The target is a DUF4145 domain-containing protein from Actinomycetes.

Target sequence: MPGYSADPYLPHGAEDVFDEPRADIDWLPATVRGRRFEDVPSPVRGAASEAYECQSIHSFRAAILMARSVVEAVAKDQGVVDGPLVKKIDALAERGIISALVKDTAHEIRHMGNEMAHGDFVQDVTEEECDDVLNFMSVLLDAVYQQPAKLTRFRAQRQARTSAKTTH

Starting minibinder sequence: SDDDDDEYLRELEEMAEIAEALAAEQRERADRIERAARESGSEELREIAELIRRVAKRMVEVFEEMVEDFKRRRRAS

Modelled complex:
């Protein structure tokens, strides 16, 4: 302890100060933070960012439930509106919108969302499980929106170069 | 089909119920953080509590909107 204070709340090293509060708080986030999703349409993008906001405050069940809502929103955006989510995910794959692997990850999001809705199964969702589910959600958005948009821009640029060459 | 629509609505309503319960948990947590902010004079804690309340509100809105959108679609079909 430096000789400046006998107060136990002034530990050596400034980063340790927050170990002392006697607040009735189990855990405290540093901030509430979403995530950007380039090329993802507004309704889907907002829900996906909000799933990460839930994660950032350690509301892992809510984050997973929000990730399931993103899968619902993707299906709706793609014109797949009939039936329960299990059938919608299968239809996305049958239409060629998502690969078999992405379909499997979307079904894992669905399974985890169902578990979050039934409070009598899994009581403690780990941070790692939440992170994995949100990564699966991000892979889905990349496959449906981000990679196709990048491909489109790349083709347009390549075609513009080719046209410029032949016109001069 | 009507059976698929009934199953989907039940799923959405179940999710909305859980979202409300999770949001209530976060509101209670925000209340505790806000008390700590007043006792310590911390603007940082007050801002965190406000942000948590906003997240809790959005949890509920997302699933309520999905339920209502489906009901509206079902009536229109």

All structures and binding effects here are model predictions, and experiments might show otherwise.

The first candidate, Y8A/M66L, is predicted to improve binding. In the binder's first helix, Y8 hydrogen-bonds to target E72 and K88; alanine gives up those bonds but still rests on target G83 and P84. In the second helix, L66 meets target S69 and E72 as methionine did. The binder shifts, and its E25 gains a salt bridge to target R61. A smaller residue 8 may allow better seating, though neither edit is tested alone. This candidate becomes the parent, the design on which further edits are made.

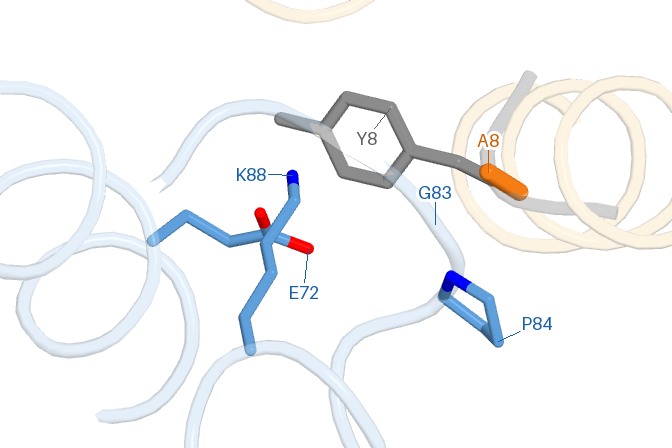
Y8A beside target E72, G83, P84 and K88, with the old side chain in gray, the new one in orange and target residues in blue. Dashes in these pictures mark polar contacts in a single prediction; the discussion ignores those that don't recur across predictions.

E7A/R58Q/L66M ranks worse than the parent. Alanine at binder position 7 loses contact with target P84, and Q58 still lies against target E50 but cannot form arginine's salt bridge. The restored M66 touches the same target residues as leucine, S69 and E72. The lost contacts or the more flexible methionine could each contribute, and the parent is kept.

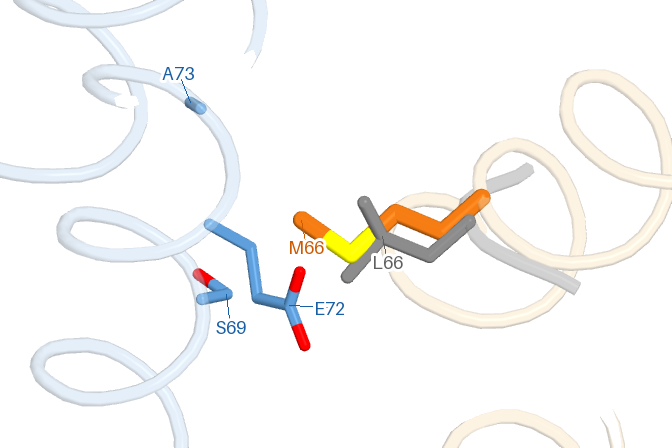
L66M with target S69, E72 and A73.

E25F/L51M is predicted to impair binding. Binder E25 trades its salt bridge with target R61 for a phenylalanine that only grazes target P8, while residue 51 moves from target E53 to V32. The binder also shifts, losing the hydrogen bond from its R29 to target S59. The cost may be spread across these changes, and neither edit is retained.

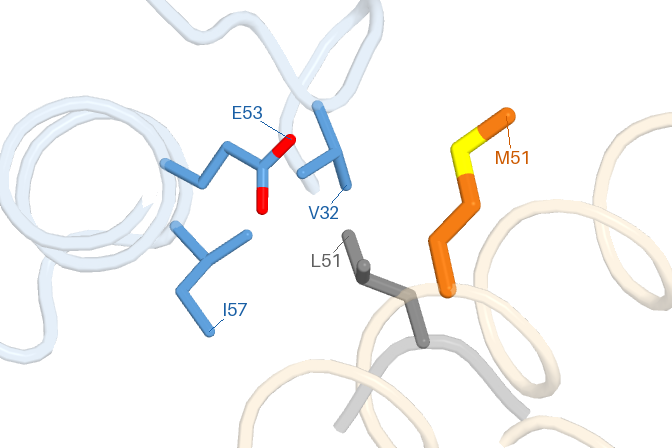
L51M with target V32, E53 and I57.

E11L/E39S leaves the ranking about level, so the parent stands. Binder E11 forms a salt bridge with target R68 and a hydrogen bond to the backbone of target L85, but sits near the like-charged target E72. Leucine removes both the attractions and the repulsion, which may offset each other, and touches target H118 in a shifted pose. Binder position 39 has no persistent contact in either form.

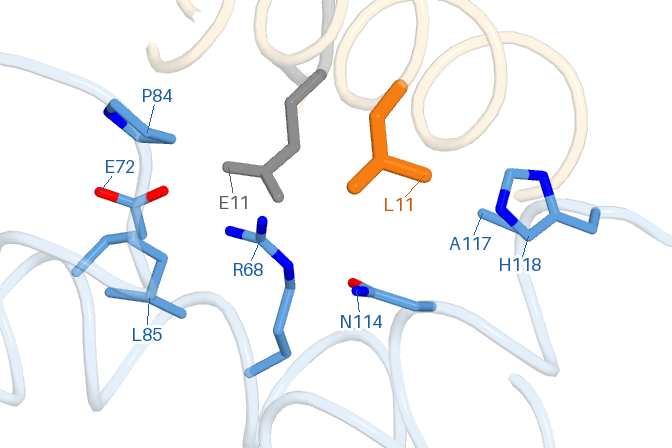
E11L with target R68, E72, P84, L85, N114, A117 and H118.

With V55E/R58L, predicted binding is essentially unchanged. Binder V55 touches target C54; glutamate also reaches target I57 but brings its charge close to target E50 and E53. Leucine at 58 gives up the salt bridge to target E50. Both edits look electrostatically unfavorable, and the contacts do not clearly explain why they are tolerated. Neither is kept.

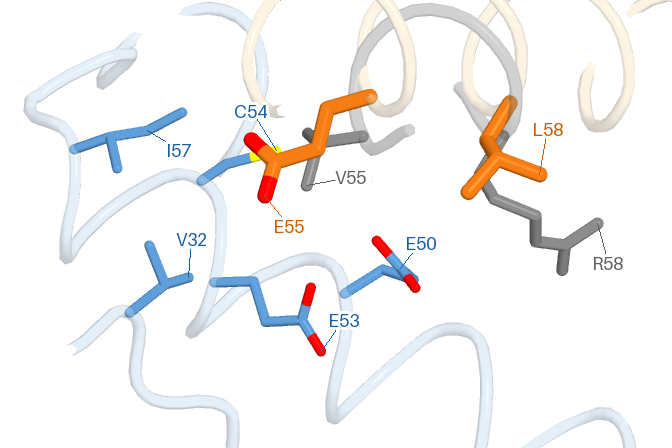
V55E/R58L with target V32, E50, E53, C54 and I57.

D4E/I48F/L51F ranks alongside the parent and does not replace it. Binder I48 has no stable partner, whereas F48 lies against target W27, L28, P29 and I57, and F51 adds target I57 to its contact with E53. However, E4 loses aspartate's salt bridge to target K87, and binder R29 loses its bond to target S59. The added aromatic packing may merely balance these polar losses.

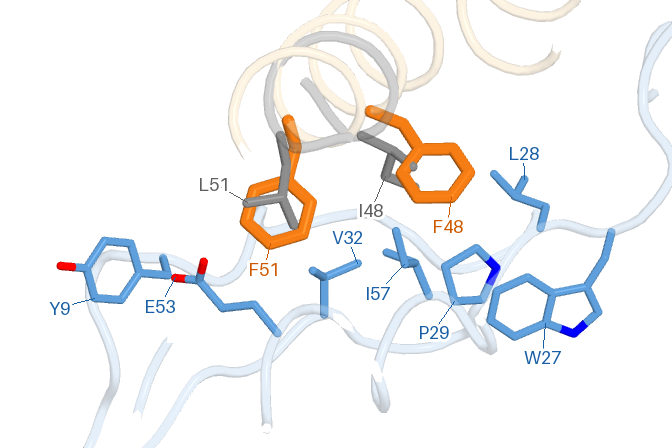
I48F/L51F with target Y9, W27, L28, P29, V32, E53 and I57.

I48L/V55L/F63Y is predicted to boost binding. All three edits lie in the binder's second helix. L48 reaches target I57, and L55 extends valine's contact with target C54 to E50, E53 and I57. Y63 preserves phenylalanine's packing against target L65 and S69 and adds hydrogen bonding to their backbone. Fuller nonpolar coverage and a well-placed hydroxyl plausibly account for the gain, although their shares cannot be separated. This candidate becomes the parent.

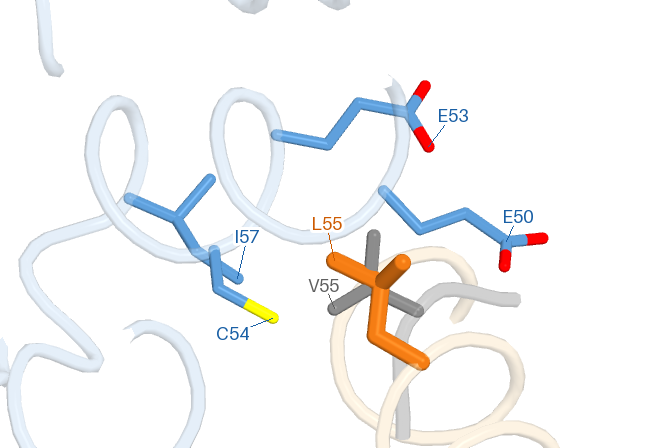
V55L with target E50, E53, C54 and I57.

E7V/L22F has little predicted effect and is not carried forward. Valine at binder position 7 keeps the contact with target P84, which apparently needs no charge. F22 still touches target R61 but exchanges target A62 for L65 and M116, so the larger ring seems to redistribute the packing without improving it.

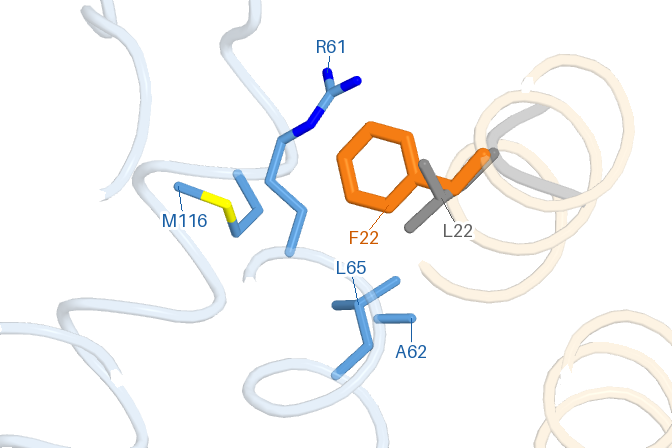
L22F with target R61, A62, L65 and M116.

For R32E/S42T/I52V, the ranking holds steady and the parent stays. Reversing the charge at binder position 32 removes a salt bridge to target D7, suggesting that this pair contributes little. Residue 42, in the binder's loop, remains clear of the target, and V52 maintains isoleucine's contact with target I57 despite being smaller.

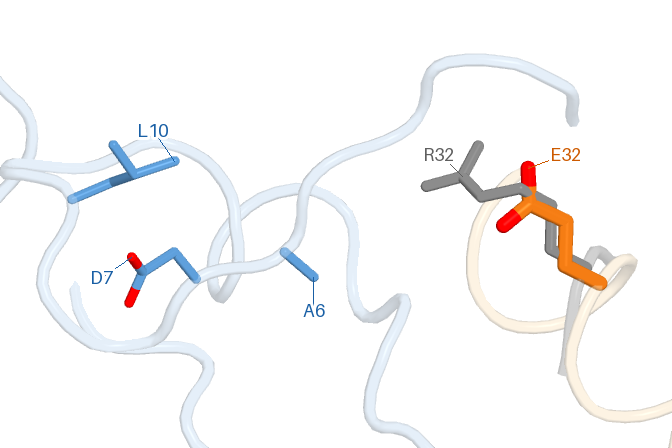
R32E with target A6, D7 and L10.

E11L/F70K neither boosts nor diminishes predicted binding appreciably. Binder L11 again gives up the bonds to target R68 and L85 along with the repulsion from target E72, this time only brushing target P84. Binder F70 scarcely reaches target V81; lysine hydrogen-bonds to that residue's backbone but approaches the positive target K88. Each edit mixes a likely gain with a likely cost, and both are dropped.

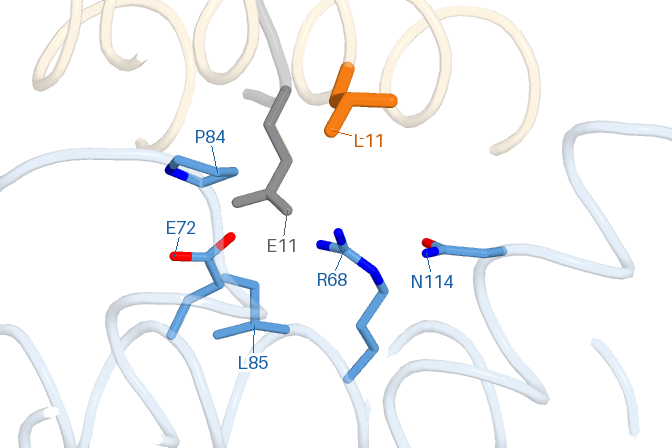
E11L with target R68, E72, P84, L85 and N114.

M15Q/S40T ranks about the same as the parent, which is retained. Binder M15 lies against target R68 and G113. Glutamine keeps the first contact and hydrogen-bonds to the backbone of the second, so this site appears to accept a polar side chain of similar length. Binder position 40 makes no lasting contact as serine or threonine.

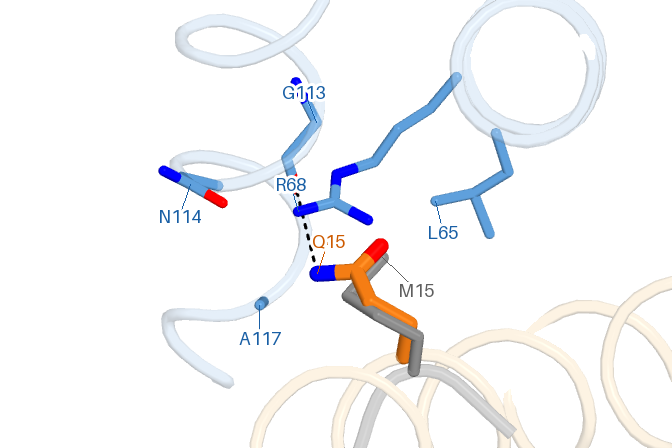
M15Q with target L65, R68, G113, N114 and A117.

Predicted binding stays roughly level with L22D/R29W/D69Y. Binder D22 touches target R61 and L65 in place of R61 and A62. W29 abandons arginine's hydrogen bonds to target S59 and the I57 backbone and meets target F18, while Y69 replaces a salt bridge to target K76 with packing. The pose shifts and breaks the bridge from binder E25 to target R61, but new contacts, including binder I18 against target L65, may compensate. The edits are not adopted.

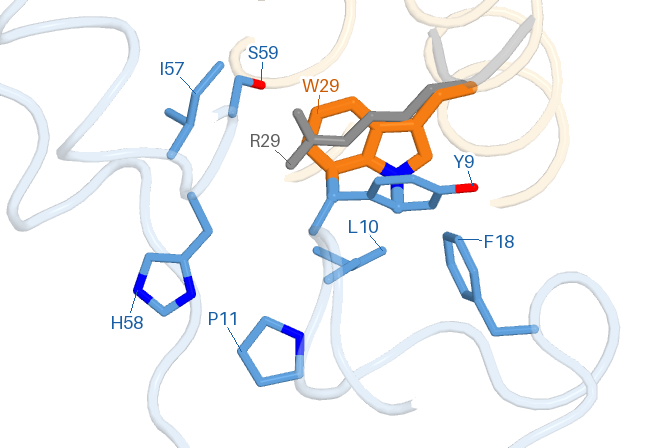
R29W with target Y9, L10, P11, F18, I57, H58 and S59.

D4P/R32Q makes no clear difference to the ranking. Proline near the binder's N terminus loses the salt bridge to target K87 and sits only loosely by target G83, P84 and K87. Binder Q32 loses the bridge to target D7. Both pairs lie at the ends of the interface, where exposure to water may limit their value. The parent is unchanged.

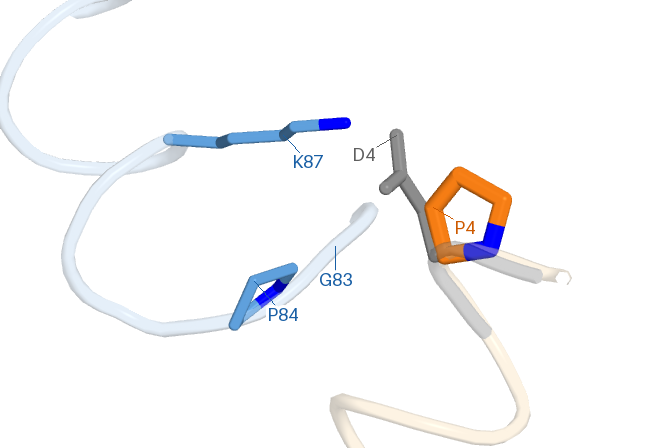
D4P with target G83, P84 and K87.

E14D/R32G/E44P is predicted to bind much as the parent does and is set aside. The shorter D14 no longer reaches target A117, and G32 has no side chain to offer target D7. Binder position 44 has no sustained contact before or after. Glycine and proline often weaken helices, but residue 44 lies near the start of the second helix, where proline is more easily accommodated.

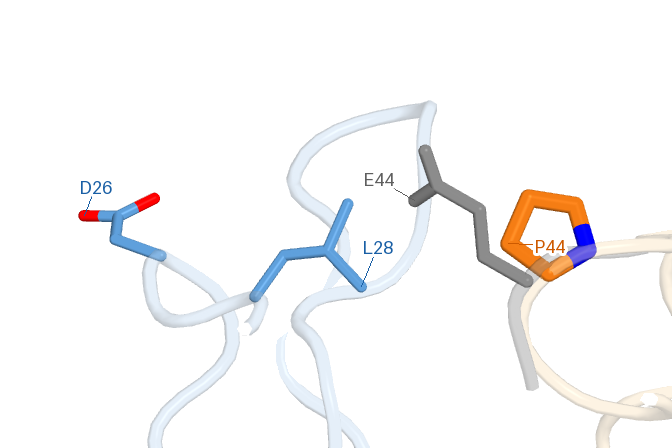
E44P with target D26 and L28.

M15Y/R32D/E44Y also ranks level with the parent. Binder Y15 adds packing against target L65 and A117 and hydrogen bonds to target G113 and N114. Y44 gains contact with target L28 and a bond to the backbone of target P29, while D32 loses the pairing with target D7. Since other edits that remove this pairing show no clear cost, the contacts leave the lack of improvement unexplained. The parent remains in place.

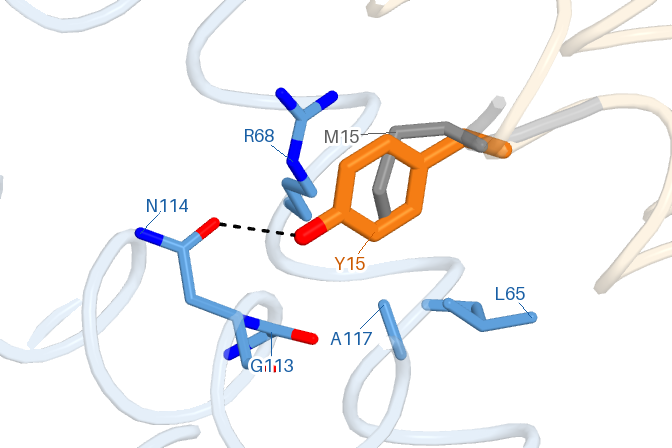
M15Y with target L65, R68, G113, N114 and A117.

E7I/A8G barely alters predicted binding and is not kept. Binder I7 rests on target P84, as glutamate and valine do. Removing the methyl group at position 8 loosens contact with target G83 and P84, while binder D5 gains a hydrogen bond to the G83 backbone. This target loop seems to accommodate either small residue.

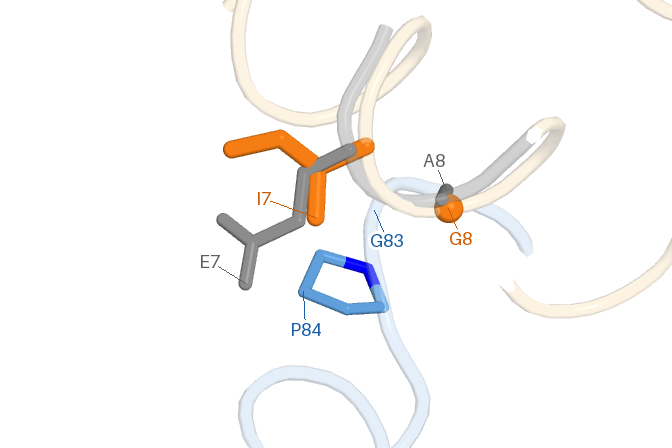
A8G/E7I with target G83 and P84.

L22V/M59V yields a ranking comparable to the parent's. Binder V22 retains target R61 and A62 and adds L65, while V59 loses target A62 but keeps L65 and M66. Nearby, binder I18 and V62 pick up target L65 and M66, respectively, suggesting that neighbors make up for the smaller side chains. The parent is kept.

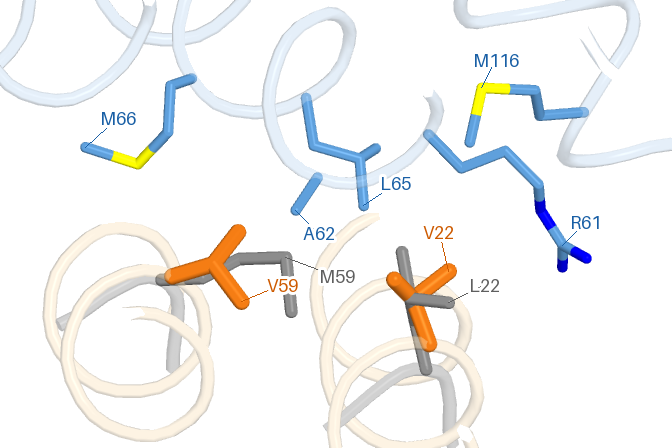
L22V/M59V with target R61, A62, L65, M66 and M116.

D5S/E11D/R73H is predicted to be about neutral for binding. Binder S5 removes a like-charge approach to target D82, and H73 exchanges one with target K76 for a hydrogen bond to target D82. The shorter D11 keeps both the salt bridge to target R68 and the proximity to E72, but loses target P84 and L85. Looser packing of binder D4 and A8 against that loop may cancel the electrostatic relief, and the edits are not taken up.

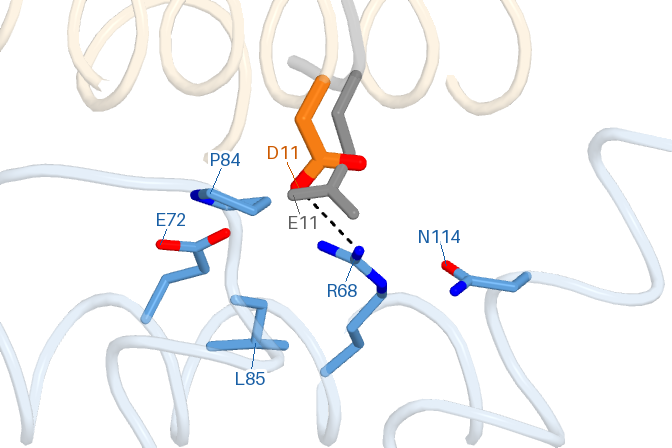
E11D with target R68, E72, P84, L85 and N114.

The best design overall carries Y8A/I48L/V55L/F63Y/M66L. It ranks far better than the starting minibinder, and its interface is predicted with confidence.

Final sequence: SDDDDDEALRELEEMAEIAEALAAEQRERADRIERAARESGSEELRELAELIRRLAKRMVEVYEELVEDFKRRRRAS

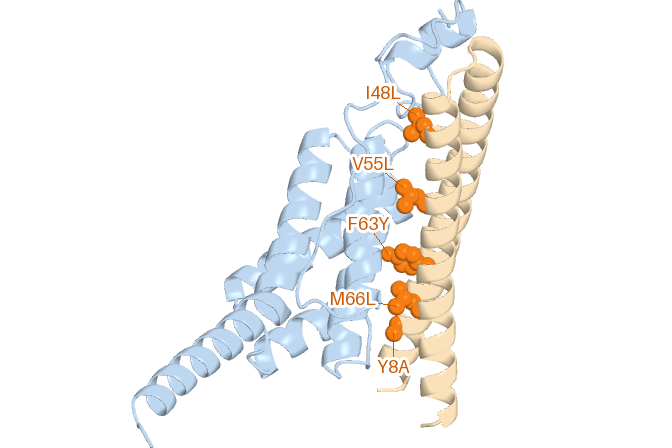
The final complex, with the target in pale blue, the binder in pale orange and side chains that differ from the start as orange spheres.

The predictions favor a binder whose second helix lays mostly nonpolar side chains along the target's helical surface: leucine at 48 and 55 around target C54 and I57, an aliphatic residue at 52 against I57, methionine or valine at 59 against L65 and M66, and leucine at 66 by S69 and E72. Tyrosine at 63 combines packing with hydrogen bonding to the target backbone. In the first helix, a small residue at 8 suits target G83 and P84, while positions 15 and 22 accept varied side chains. The favored edits arrive in groups, so the support is for their combinations.

Extra aromatic bulk at binder positions 15, 22, 44, 48 and 51 brings no clear predicted gain, and the salt bridges from positions 4, 11 and 32 appear dispensable. The combinations to avoid are E7A/R58Q/L66M and E25F/L51M. Keeping a side chain at 7 that reaches target P84, E25 opposite target R61 and R58 opposite target E50 is the cautious choice, although each of these contacts is also lost in another candidate without a predicted penalty.